The surface this nanobody covers is mostly helical: a strip of leucines and other nonpolar side chains, bordered by arginines, glutamates and histidines, with short loops alongside. It belongs to a helix-turn-helix transcriptional regulator from Cyanophyceae. Every structure and change in binding here is computed, not measured.

Target: MNNNLQQPPILIDRPLPTTGDLPINPLSAKGLSPRKLRAVLEYIHLHMNEGLSLEAIAAHVNISQFHFCRLFKQSTGVSPYHYLLQQRIERAKQLLLQNQLSIADIALEVGFSNQSHLCFHFKRSEGTSPKQFAQRS

Starting nanobody: QVQLQESGGGLVQAGGSLRLSCAGSGRLSSFPLIAWFRQAPGKEREFVSSILWDLGSTVYRDSVKGRFTIARDNAANAVYLQMNSLKPEDTAVYYCAADSRDSDLYYWGQGTQVTVSS

A model of the two together, with the target as the first chain:
């Protein structure tokens, strides 16, 4: 394993400006490490259909909830809550296309509290209701 | 060791589409996370999208959600970034990056230029 292990020379995490930027490596200050990001994303995938709290996710990678939310947004450009909603909606879309579960059952399966909760967020995300989405597919 | 090679960049008018590809000299499935980053002139490199290889879960930066789609293809040993409804602010060098399992760093490709004219 060699070449491309380090970031290109023009990345800001190499010979960095000192006082104009944070005293630490700006890339490390901008978010979660690749390993922690991977761990968080895997954890969310495995537990998103449960009563998953931001505190639990942050604890999984050994940082406070406050720092986790900030670092995750810096790493991905999206908040952890918004990301979780997006993941649940994408799973719901897959299940809708399989046409094997009711919309109420899909809501519970992907981690929403009920059908109305799914429908509210689904419509905000996709522009159509789950029923309309399944009919157009 | 793995070498990543991006392709599919080019010049396109606003509203157009491009599909970027990332190929590896080794199996991309051996990396838990594959991501796309971009860097515009004079700006910091920023995250665009990622995919967990085994699970298929994806992340998108808010500014590209709904316009860009990341996908993996095990048979082709590749990751793609389908970019639709391109805007001038999407102009950047796009980099493929693979999470190193053994270190806290990414393996980086050489980049491919995307230029969106108004």
């Amino acid at each position: 394993m060699n070449n491309n292990l380090q970031q290109p020379p023009i990345l800001i995490d190499r010979p960095l400006p000192t006082t104009g930027d944070l005293p630490i490596n700006p890339l490390s200050a901008k978010g979660l490490s690749p390993r922690k990001l991977r761990a968080v994303l895997e954890y969310i995938h495995l537990h998103m259909n449960e009563g998953l709290s931001l505190e639990a996710i942050a604890a999984h990678v050994n940082i406070s909830q406050f720092h986790f939310c900030r670092l995750f947004k810096q790493s991905t450009g999206v908040s952890p809550y918004h990301y979780l909603l997006q993941q649940r909606i994408e799973r719901a879309k897959q299940l809708l296309l399989q046409n094997q579960l009711s919309i109420a059952d899909i809501a519970l399966e992907v981690g929403f509290s009920n059908q109305s909760h799914l429908c509210f967020h689904f419509k905000r995300s996709e522009g159509t209701s789950p029923k309309q989405f399944a009919q157009r597919s | 060791q793995v070498q990543l090679q991006e392709s599919g960049g080019g010049l396109v008018q606003a509203g157009g589409s491009l599909r970027l590809s990332c190929a590896g000299s080794g199996r991309l499935s051996s990396f838990p996370l594959i991501a796309w980053f971009r860097q515009a002139p004079g700006k910091e490199r920023e995250f665009v999208s990622s995919i967990l290889w085994d699970l298929g879960s994806t992340v998108y930066r808010d500014s590209v959600k709904g316009r860009f789609t990341i996908a993996r293809d095990n048979a082709a040993n590749a990751v793609y970034l389908q970019m639709n409804s391109l805007k001038p602010e999407d102009t950047a060098v796009y980099y493929c990056a693979a999470d190193s399992r053994d270190s806290d760093l990414y393996y980086w490709g050489q980049g491919t230029q995307v230029t969106v004219s108004s």

Numbering runs sequentially along each chain, without an antibody scheme. Initially, the binder's CDR1 rests on target Leu37 and Arg38, CDR2 on Leu41, Glu42 and His45, and CDR3 on Ser33 to Arg35 and Arg38. Its framework reaches the stretch from target Ser75 to Glu90. Every swap is in the binder, and each step is compared with the incumbent, the best design so far.

## Step 1: P32N + L33D

Before ordering P32N + L33D in CDR1, should we expect it to hurt binding?

Result: Yes, predicted binding suffers greatly. Binder Pro32 lies against target Arg38, and Leu33 against target Leu37; the variant has no reliable pose. Polar replacements probably suit this nonpolar packing poorly, though neither swap can be blamed individually.

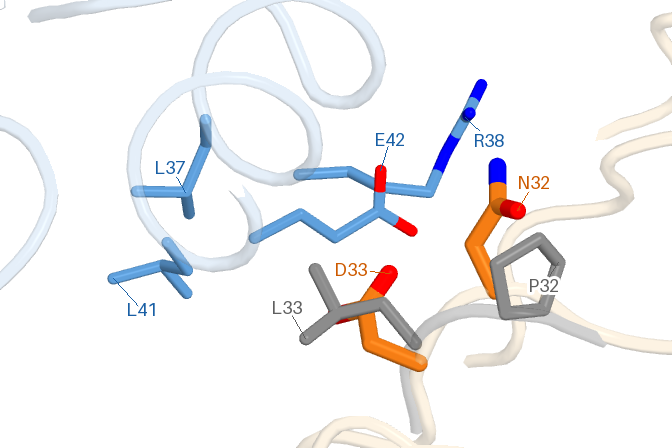
P32N + L33D overlaid on the earlier pose near target Leu37, Arg38, Leu41 and Glu42, with old side chains gray, new ones orange and target residues blue. Each close-up shows one of several predicted models, with close polar atoms joined by dashes; some don't hold up in repeat predictions, and the text doesn't count them.

## Step 2: L55S + R101G

Would L55S in CDR2 plus R101G in CDR3 loosen the modelled grip?

Result: Yes, the modelled grip loosens sharply. Binder Leu55 covers target Glu42 and His45, while Arg101 has no lasting contact. No dependable pose emerges. Serine offers less packing surface, but this pair cannot show which swap matters.

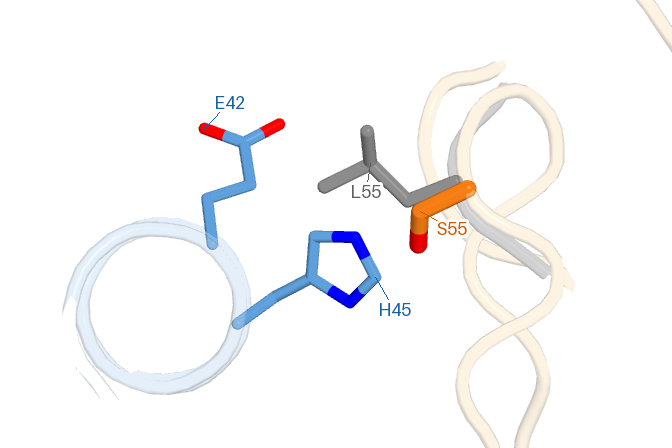
L55S overlaid on the earlier pose beside target Glu42 and His45.

## Step 3: R101G

Does R101G alone bring about stronger predicted binding than the incumbent's?

Result: No, predicted binding weakens greatly. The pose again becomes uncertain, which contacts cannot explain, since binder Arg101 has no stable partner. Glycine may make CDR3 too flexible. This swap could account for step 2 by itself.

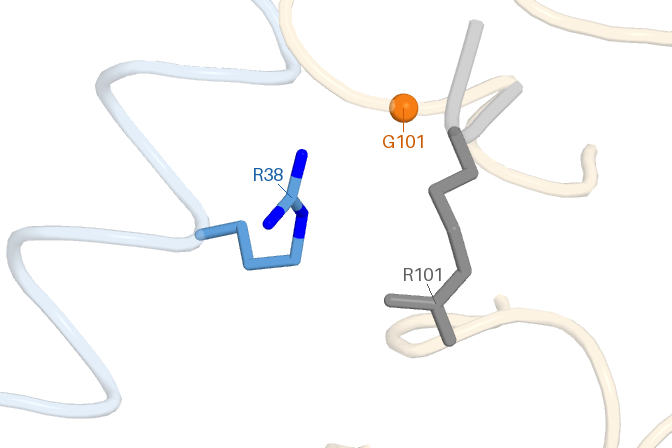
R101G overlaid on the earlier pose near target Arg38.

## Step 4: L105T

Is the L105T variant, altered in CDR3, predicted to be the better binder?

Result: Yes, predicted better. Binder Leu105 grazes target Leu5 and Pro34; threonine grazes only Pro34. The pose shifts and binder Leu33 gains packing on target Arg38. The smaller, more polar residue may help indirectly, by letting the binder settle differently. L105T joins the incumbent.

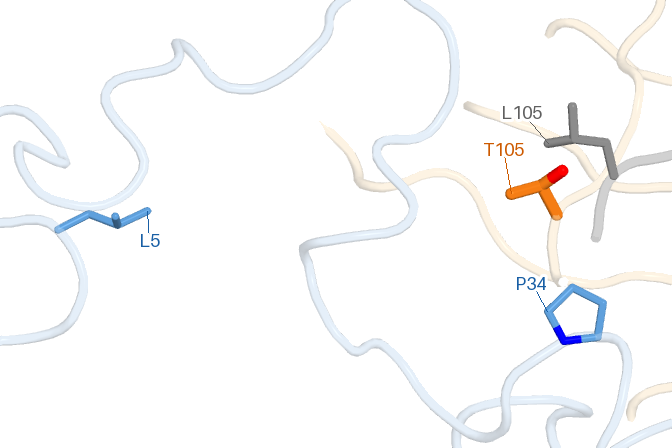
L105T with target Leu5 and Pro34.

## Step 5: D102Q + Y106L

Before ordering D102Q + Y106L in CDR3, should we expect binding to suffer?

Result: No, the prediction is essentially neutral. Binder residue 102 only brushes target Arg35, before and after. Leu106 keeps tyrosine's packing on target Pro34 and adds Leu27, while a shifted pose separates binder Leu33 from target Arg38. Gains and losses may cancel, and the incumbent stays.

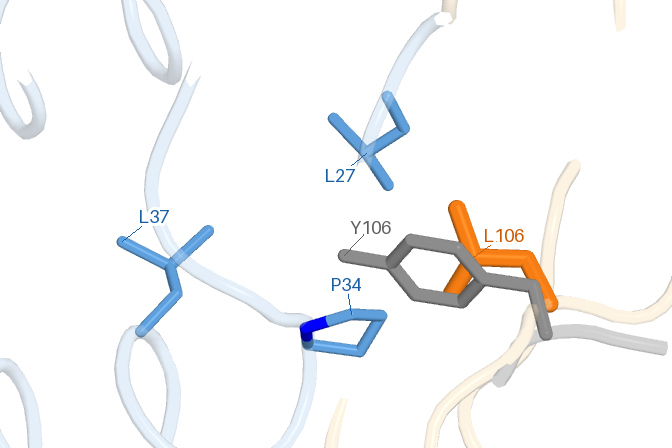
Y106L with target Leu27, Pro34 and Leu37.

## Step 6: R101D

If the CDR3 variant R101D were made, would it be expected to lose grip?

Result: Yes, its predicted grip loosens. Binder Arg101 now skims target Arg35 and Arg38. Aspartate forms a backbone hydrogen bond with Arg35 and a salt bridge with Arg38, but the binder moves, losing its Leu33 packing on target Arg38 and its Asp99 packing on target Pro34. As with glycine, replacing this arginine may disturb the loop's shape.

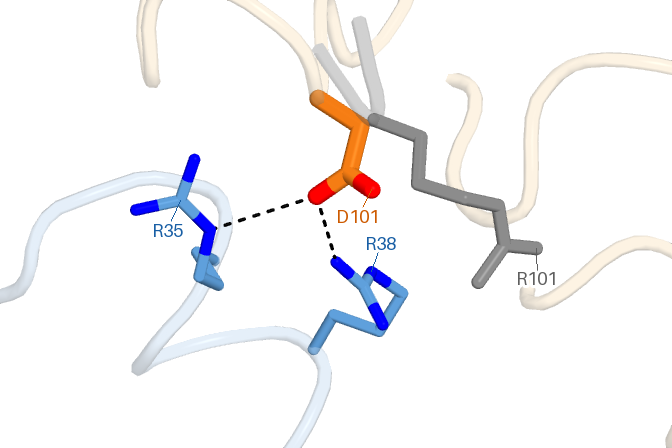
R101D near target Arg35 and Arg38, with the old binder overlaid on the new pose.

## Step 7: T58E

Does T58E in CDR2 bring about stronger computed binding?

Result: No, computed binding weakens. In the incumbent, binder Thr58 makes a backbone hydrogen bond with target Tyr83; as the pose shifts, Glu58 makes one with Gln87 instead. The new charge finds no salt bridge, but the contacts give no clear cause.

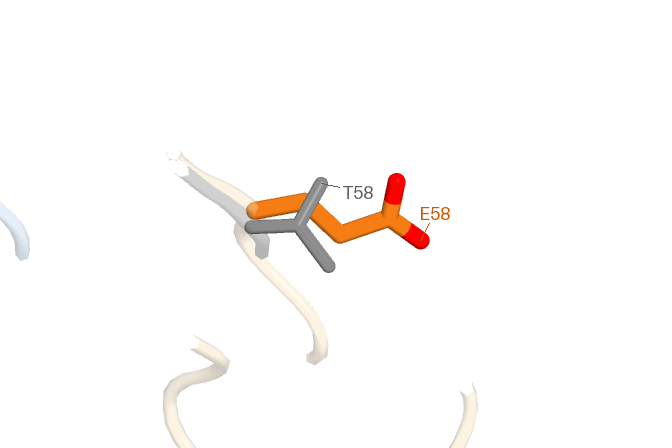
T58E, with no target residue close enough to be drawn.

## Step 8: P32W

Is the CDR1 variant P32W predicted to be the better binder?

Result: No, predicted far worse. Binder Pro32 touches target Arg38, and tryptophan spreads onto Leu41 and Glu42 as well. In the altered pose, binder Leu52 loses those same partners and Leu33 loses Arg38. The large ring seems to displace neighbours that fit better.

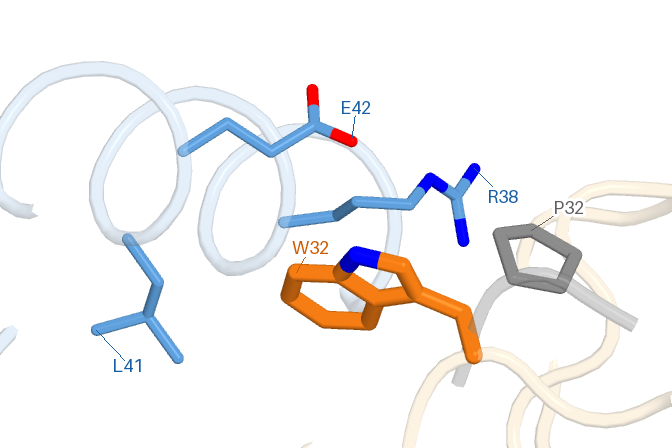
P32W with target Arg38, Leu41 and Glu42.

## Step 9: L52A

Before ordering L52A in CDR2, should we expect it to harm binding?

Result: Yes, predicted binding suffers badly. Binder Leu52 nestles against target Leu41 and Glu42, and with alanine no convincing pose is found. A methyl group is probably too short to fill this space, consistent with the cost of displacing Leu52 in step 8.

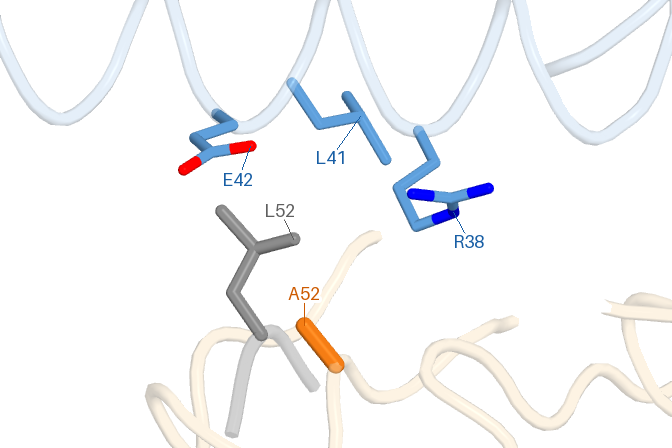
L52A with target Arg38, Leu41 and Glu42.

## Step 10: F31Y + S57P

Would F31Y in CDR1 plus S57P in CDR2 loosen the modelled grip?

Result: No, the modelled grip tightens. Binder residue 31 has no lasting target contact as either aromatic. Ser57 by now only grazes target His45, whereas proline packs against it; binder Glu44 meanwhile loses contact with target Lys30. Proline may add nonpolar surface and stiffen CDR2, but the credit belongs to the pair. Both swaps join L105T in the incumbent.

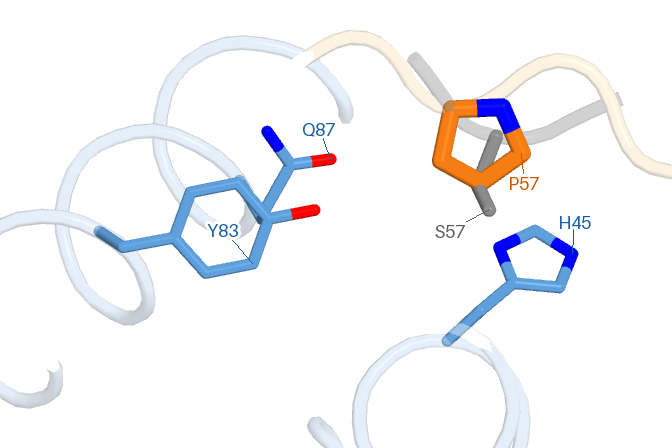
S57P with target His45, Tyr83 and Gln87.

## Step 11: L55Q

Does L55Q in CDR2 bring about stronger predicted binding?

Result: No, the prediction roughly matches the incumbent's. Binder Leu55 leans on target Glu42 and His45. In a shifted pose, glutamine still packs on His45 and hydrogen-bonds to Glu42. This site apparently accepts a polar side chain of similar reach. Leucine stays.

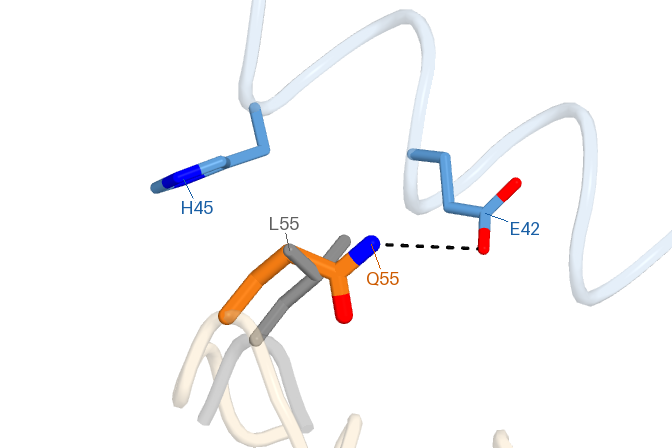
L55Q with target Glu42 and His45.

## Step 12: T58F

Is the CDR2 variant T58F predicted to bind better?

Result: No, predicted far worse. Binder residue 58 has a backbone hydrogen bond with target Gln87 both before and after, but the pose moves and binder Leu33 leaves target Arg38. That hardly explains so large a loss. Threonine's compact, branched shape, which glutamate also lacks, may support the local backbone.

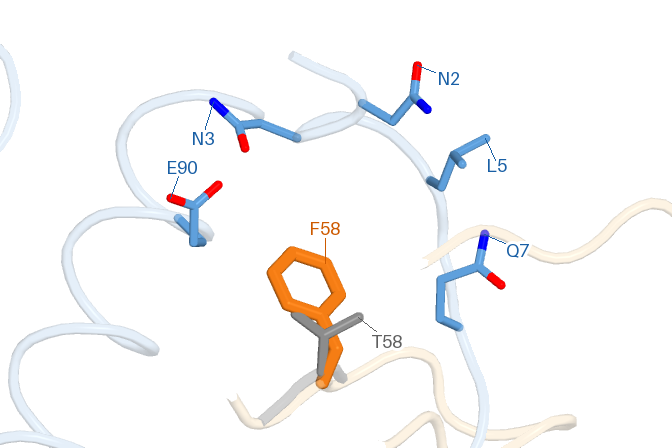
T58F with target Asn2, Asn3, Leu5, Gln7 and Glu90, the old binder overlaid on the new pose.

## Step 13: L52V + D104W

Before ordering L52V in CDR2 plus D104W in CDR3, should we expect binding to suffer?

Result: Yes, predicted binding drops steeply. Binder Leu52 covers target Leu41 and Glu42. Asp104 hydrogen-bonds to target Ser33 and the Arg35 backbone, and packs and pairs with Arg35's charged side chain. The variant cannot be placed reliably. Valine's shorter reach, the lost carboxylate, or both could be responsible.

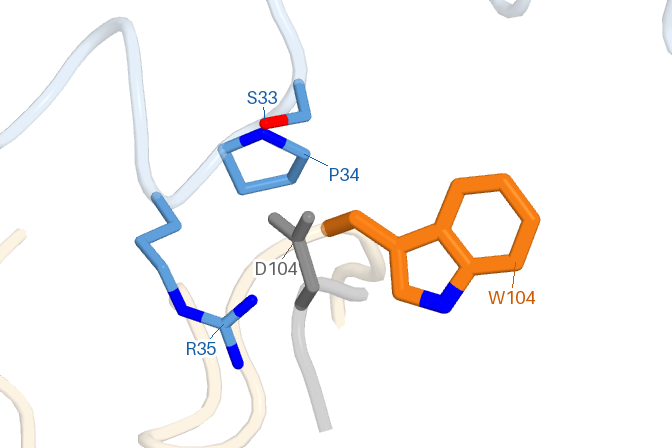
D104W overlaid on the earlier pose beside target Ser33, Pro34 and Arg35.

## Step 14: S50V + S100D

Would a variant with S50V in CDR2 and S100D in CDR3 be expected to lose grip?

Result: Yes, its expected grip loosens. Binder residue 50 merely skims target Leu41 either way, and residue 100 goes from no stable contact to brushing target Arg38. As the binder shifts, Thr58 trades target Gln87 for Tyr83, and Asp62 loses its backbone hydrogen bond to target Gly77. The pair seems to unsettle the framework while adding little.

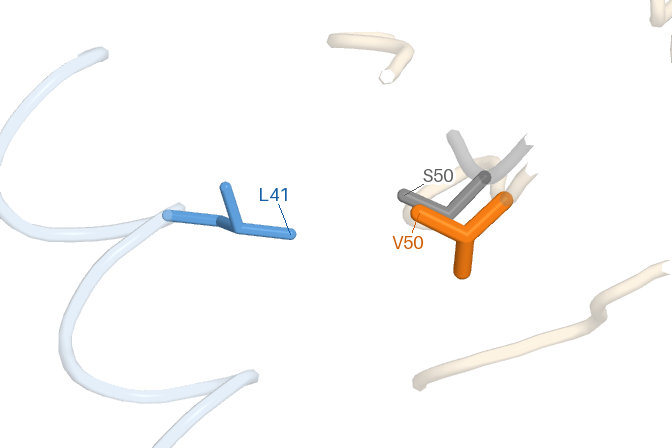
S50V beside target Leu41.

## Step 15: D99W

Does D99W in CDR3 bring about stronger modelled binding?

Result: No, modelled binding is about level. Binder Asp99's salt bridge with target Arg38 gives way to tryptophan packing on Pro34, Arg35 and Arg38. In the new pose, Arg38 gains binder Pro32's backbone hydrogen bond, Leu52's packing and a salt bridge from Asp54. However, binder Leu33, Leu52 and Asp104 lose target Arg38, Glu42 and Ser33, respectively. The exchanges apparently balance, and aspartate stays.

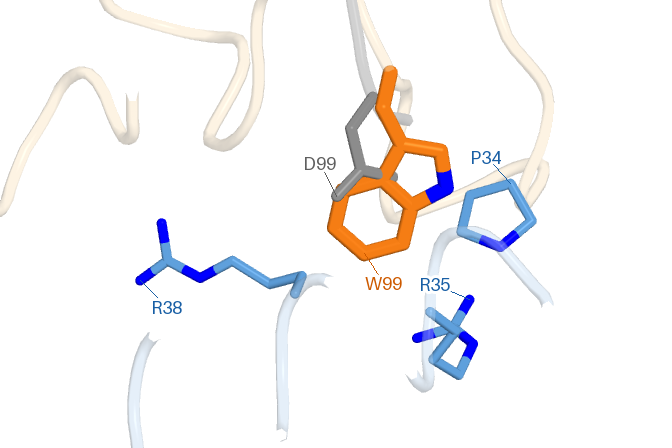
D99W with target Pro34, Arg35 and Arg38.

## Step 16: Y106M

Is the CDR3 variant Y106M predicted to be the better binder?

Result: No, predicted much worse. Methionine, like tyrosine, rests on target Pro34, but the pose changes: binder Leu33 leaves target Arg38, and Lys65 loses its salt bridge with target Glu90. Leucine was tolerated alongside D102Q, so a ring may not be essential; methionine may simply be too flexible.

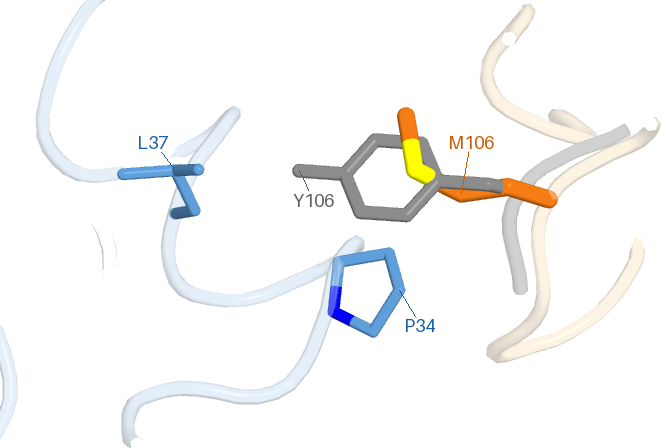
Y106M with target Pro34 and Leu37.

## Step 17: L33E + D99T

Before ordering L33E in CDR1 plus D99T in CDR3, should we expect it to hurt binding?

Result: Yes, predicted binding suffers heavily. Binder Leu33 packs against target Arg38 and Asp99 pairs with its charge; the variant has no trustworthy pose. Glutamate seems unable to stand in for both, although the swaps cannot be judged separately.

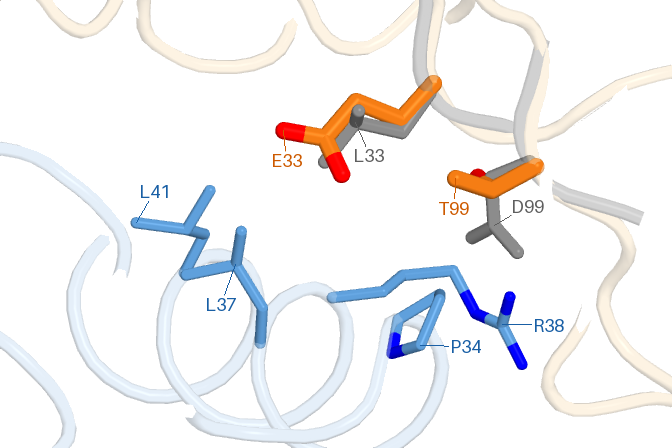
L33E + D99T overlaid on the earlier pose near target Pro34, Leu37, Arg38 and Leu41.

## Step 18: S100G + S103W

Would S100G + S103W in CDR3 loosen the modelled grip?

Result: Yes, the modelled grip loosens greatly. Binder residue 100 remains without a steady partner. Ser103 grazes target Arg35, whereas tryptophan reaches Leu16 and Pro17. The binder shifts, gaining Leu33 packing on target Leu37 but losing Asp62's backbone bond to target Gly77 and Lys65's salt bridge to target Glu90. A looser, bulkier loop may pull the framework out of place.

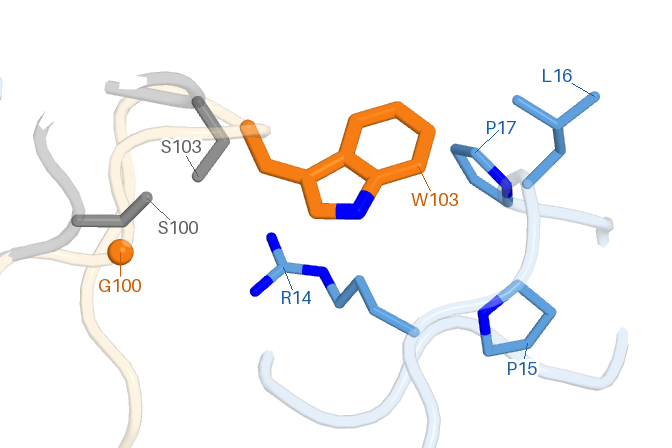
S100G + S103W with target Arg14, Pro15, Leu16 and Pro17, the old binder overlaid on the new pose.

## The overall best design

The best design is the incumbent from step 10, carrying F31Y + S57P + L105T. It is predicted to bind far better than the start, with a confidently modelled interface.

Final nanobody: QVQLQESGGGLVQAGGSLRLSCAGSGRLSSYPLIAWFRQAPGKEREFVSSILWDLGPTVYRDSVKGRFTIARDNAANAVYLQMNSLKPEDTAVYYCAADSRDSDTYYWGQGTQVTVSS

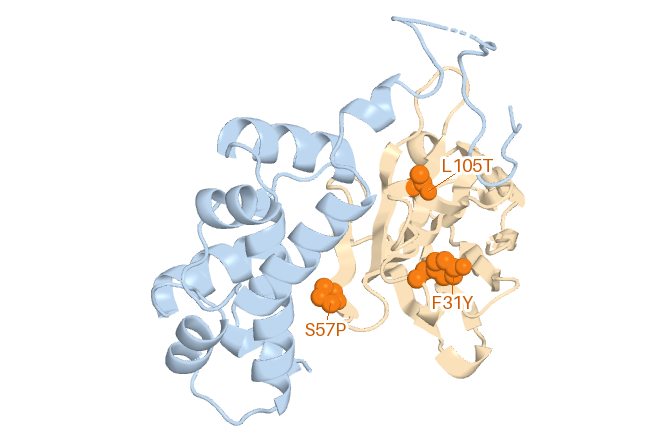
The final complex, with the target pale blue, the binder pale orange and side chains that differ from the start as orange spheres.

## What this target wants

The predictions favor close-fitting nonpolar side chains along the target's Arg38 to His45 helix: compact Pro32 and Leu33 at Arg38, and a full-length Leu52 on Leu41 and Glu42. At His45, binder position 55 takes leucine or glutamine, and Pro57 is favored together with Tyr31.

In CDR3, the favored design sets acidic Asp104 against target Ser33 and Arg35, and Tyr106 on Pro34. Position 99 can meet target Arg38 with either aspartate or tryptophan, and threonine beats leucine at 105. Binder Arg101 and Thr58 are worth keeping despite contributing little side-chain contact.

Elsewhere, the predictions favor preserving binder Phe47 on target Ser75 and Thr76, Val59 on Leu41, Thr76 and Tyr83, Asp62 bonded to Gly77 and His82, and Lys65 paired with Glu90, though none was swapped directly.

They argue against shrinking Leu52, placing bulky rings at 32 or 58, and using glycine at 101 or methionine at 106. Acids at 33 fare poorly too, though only in paired swaps. A new contact is no guarantee of a predicted gain when the binder must give up others to make it.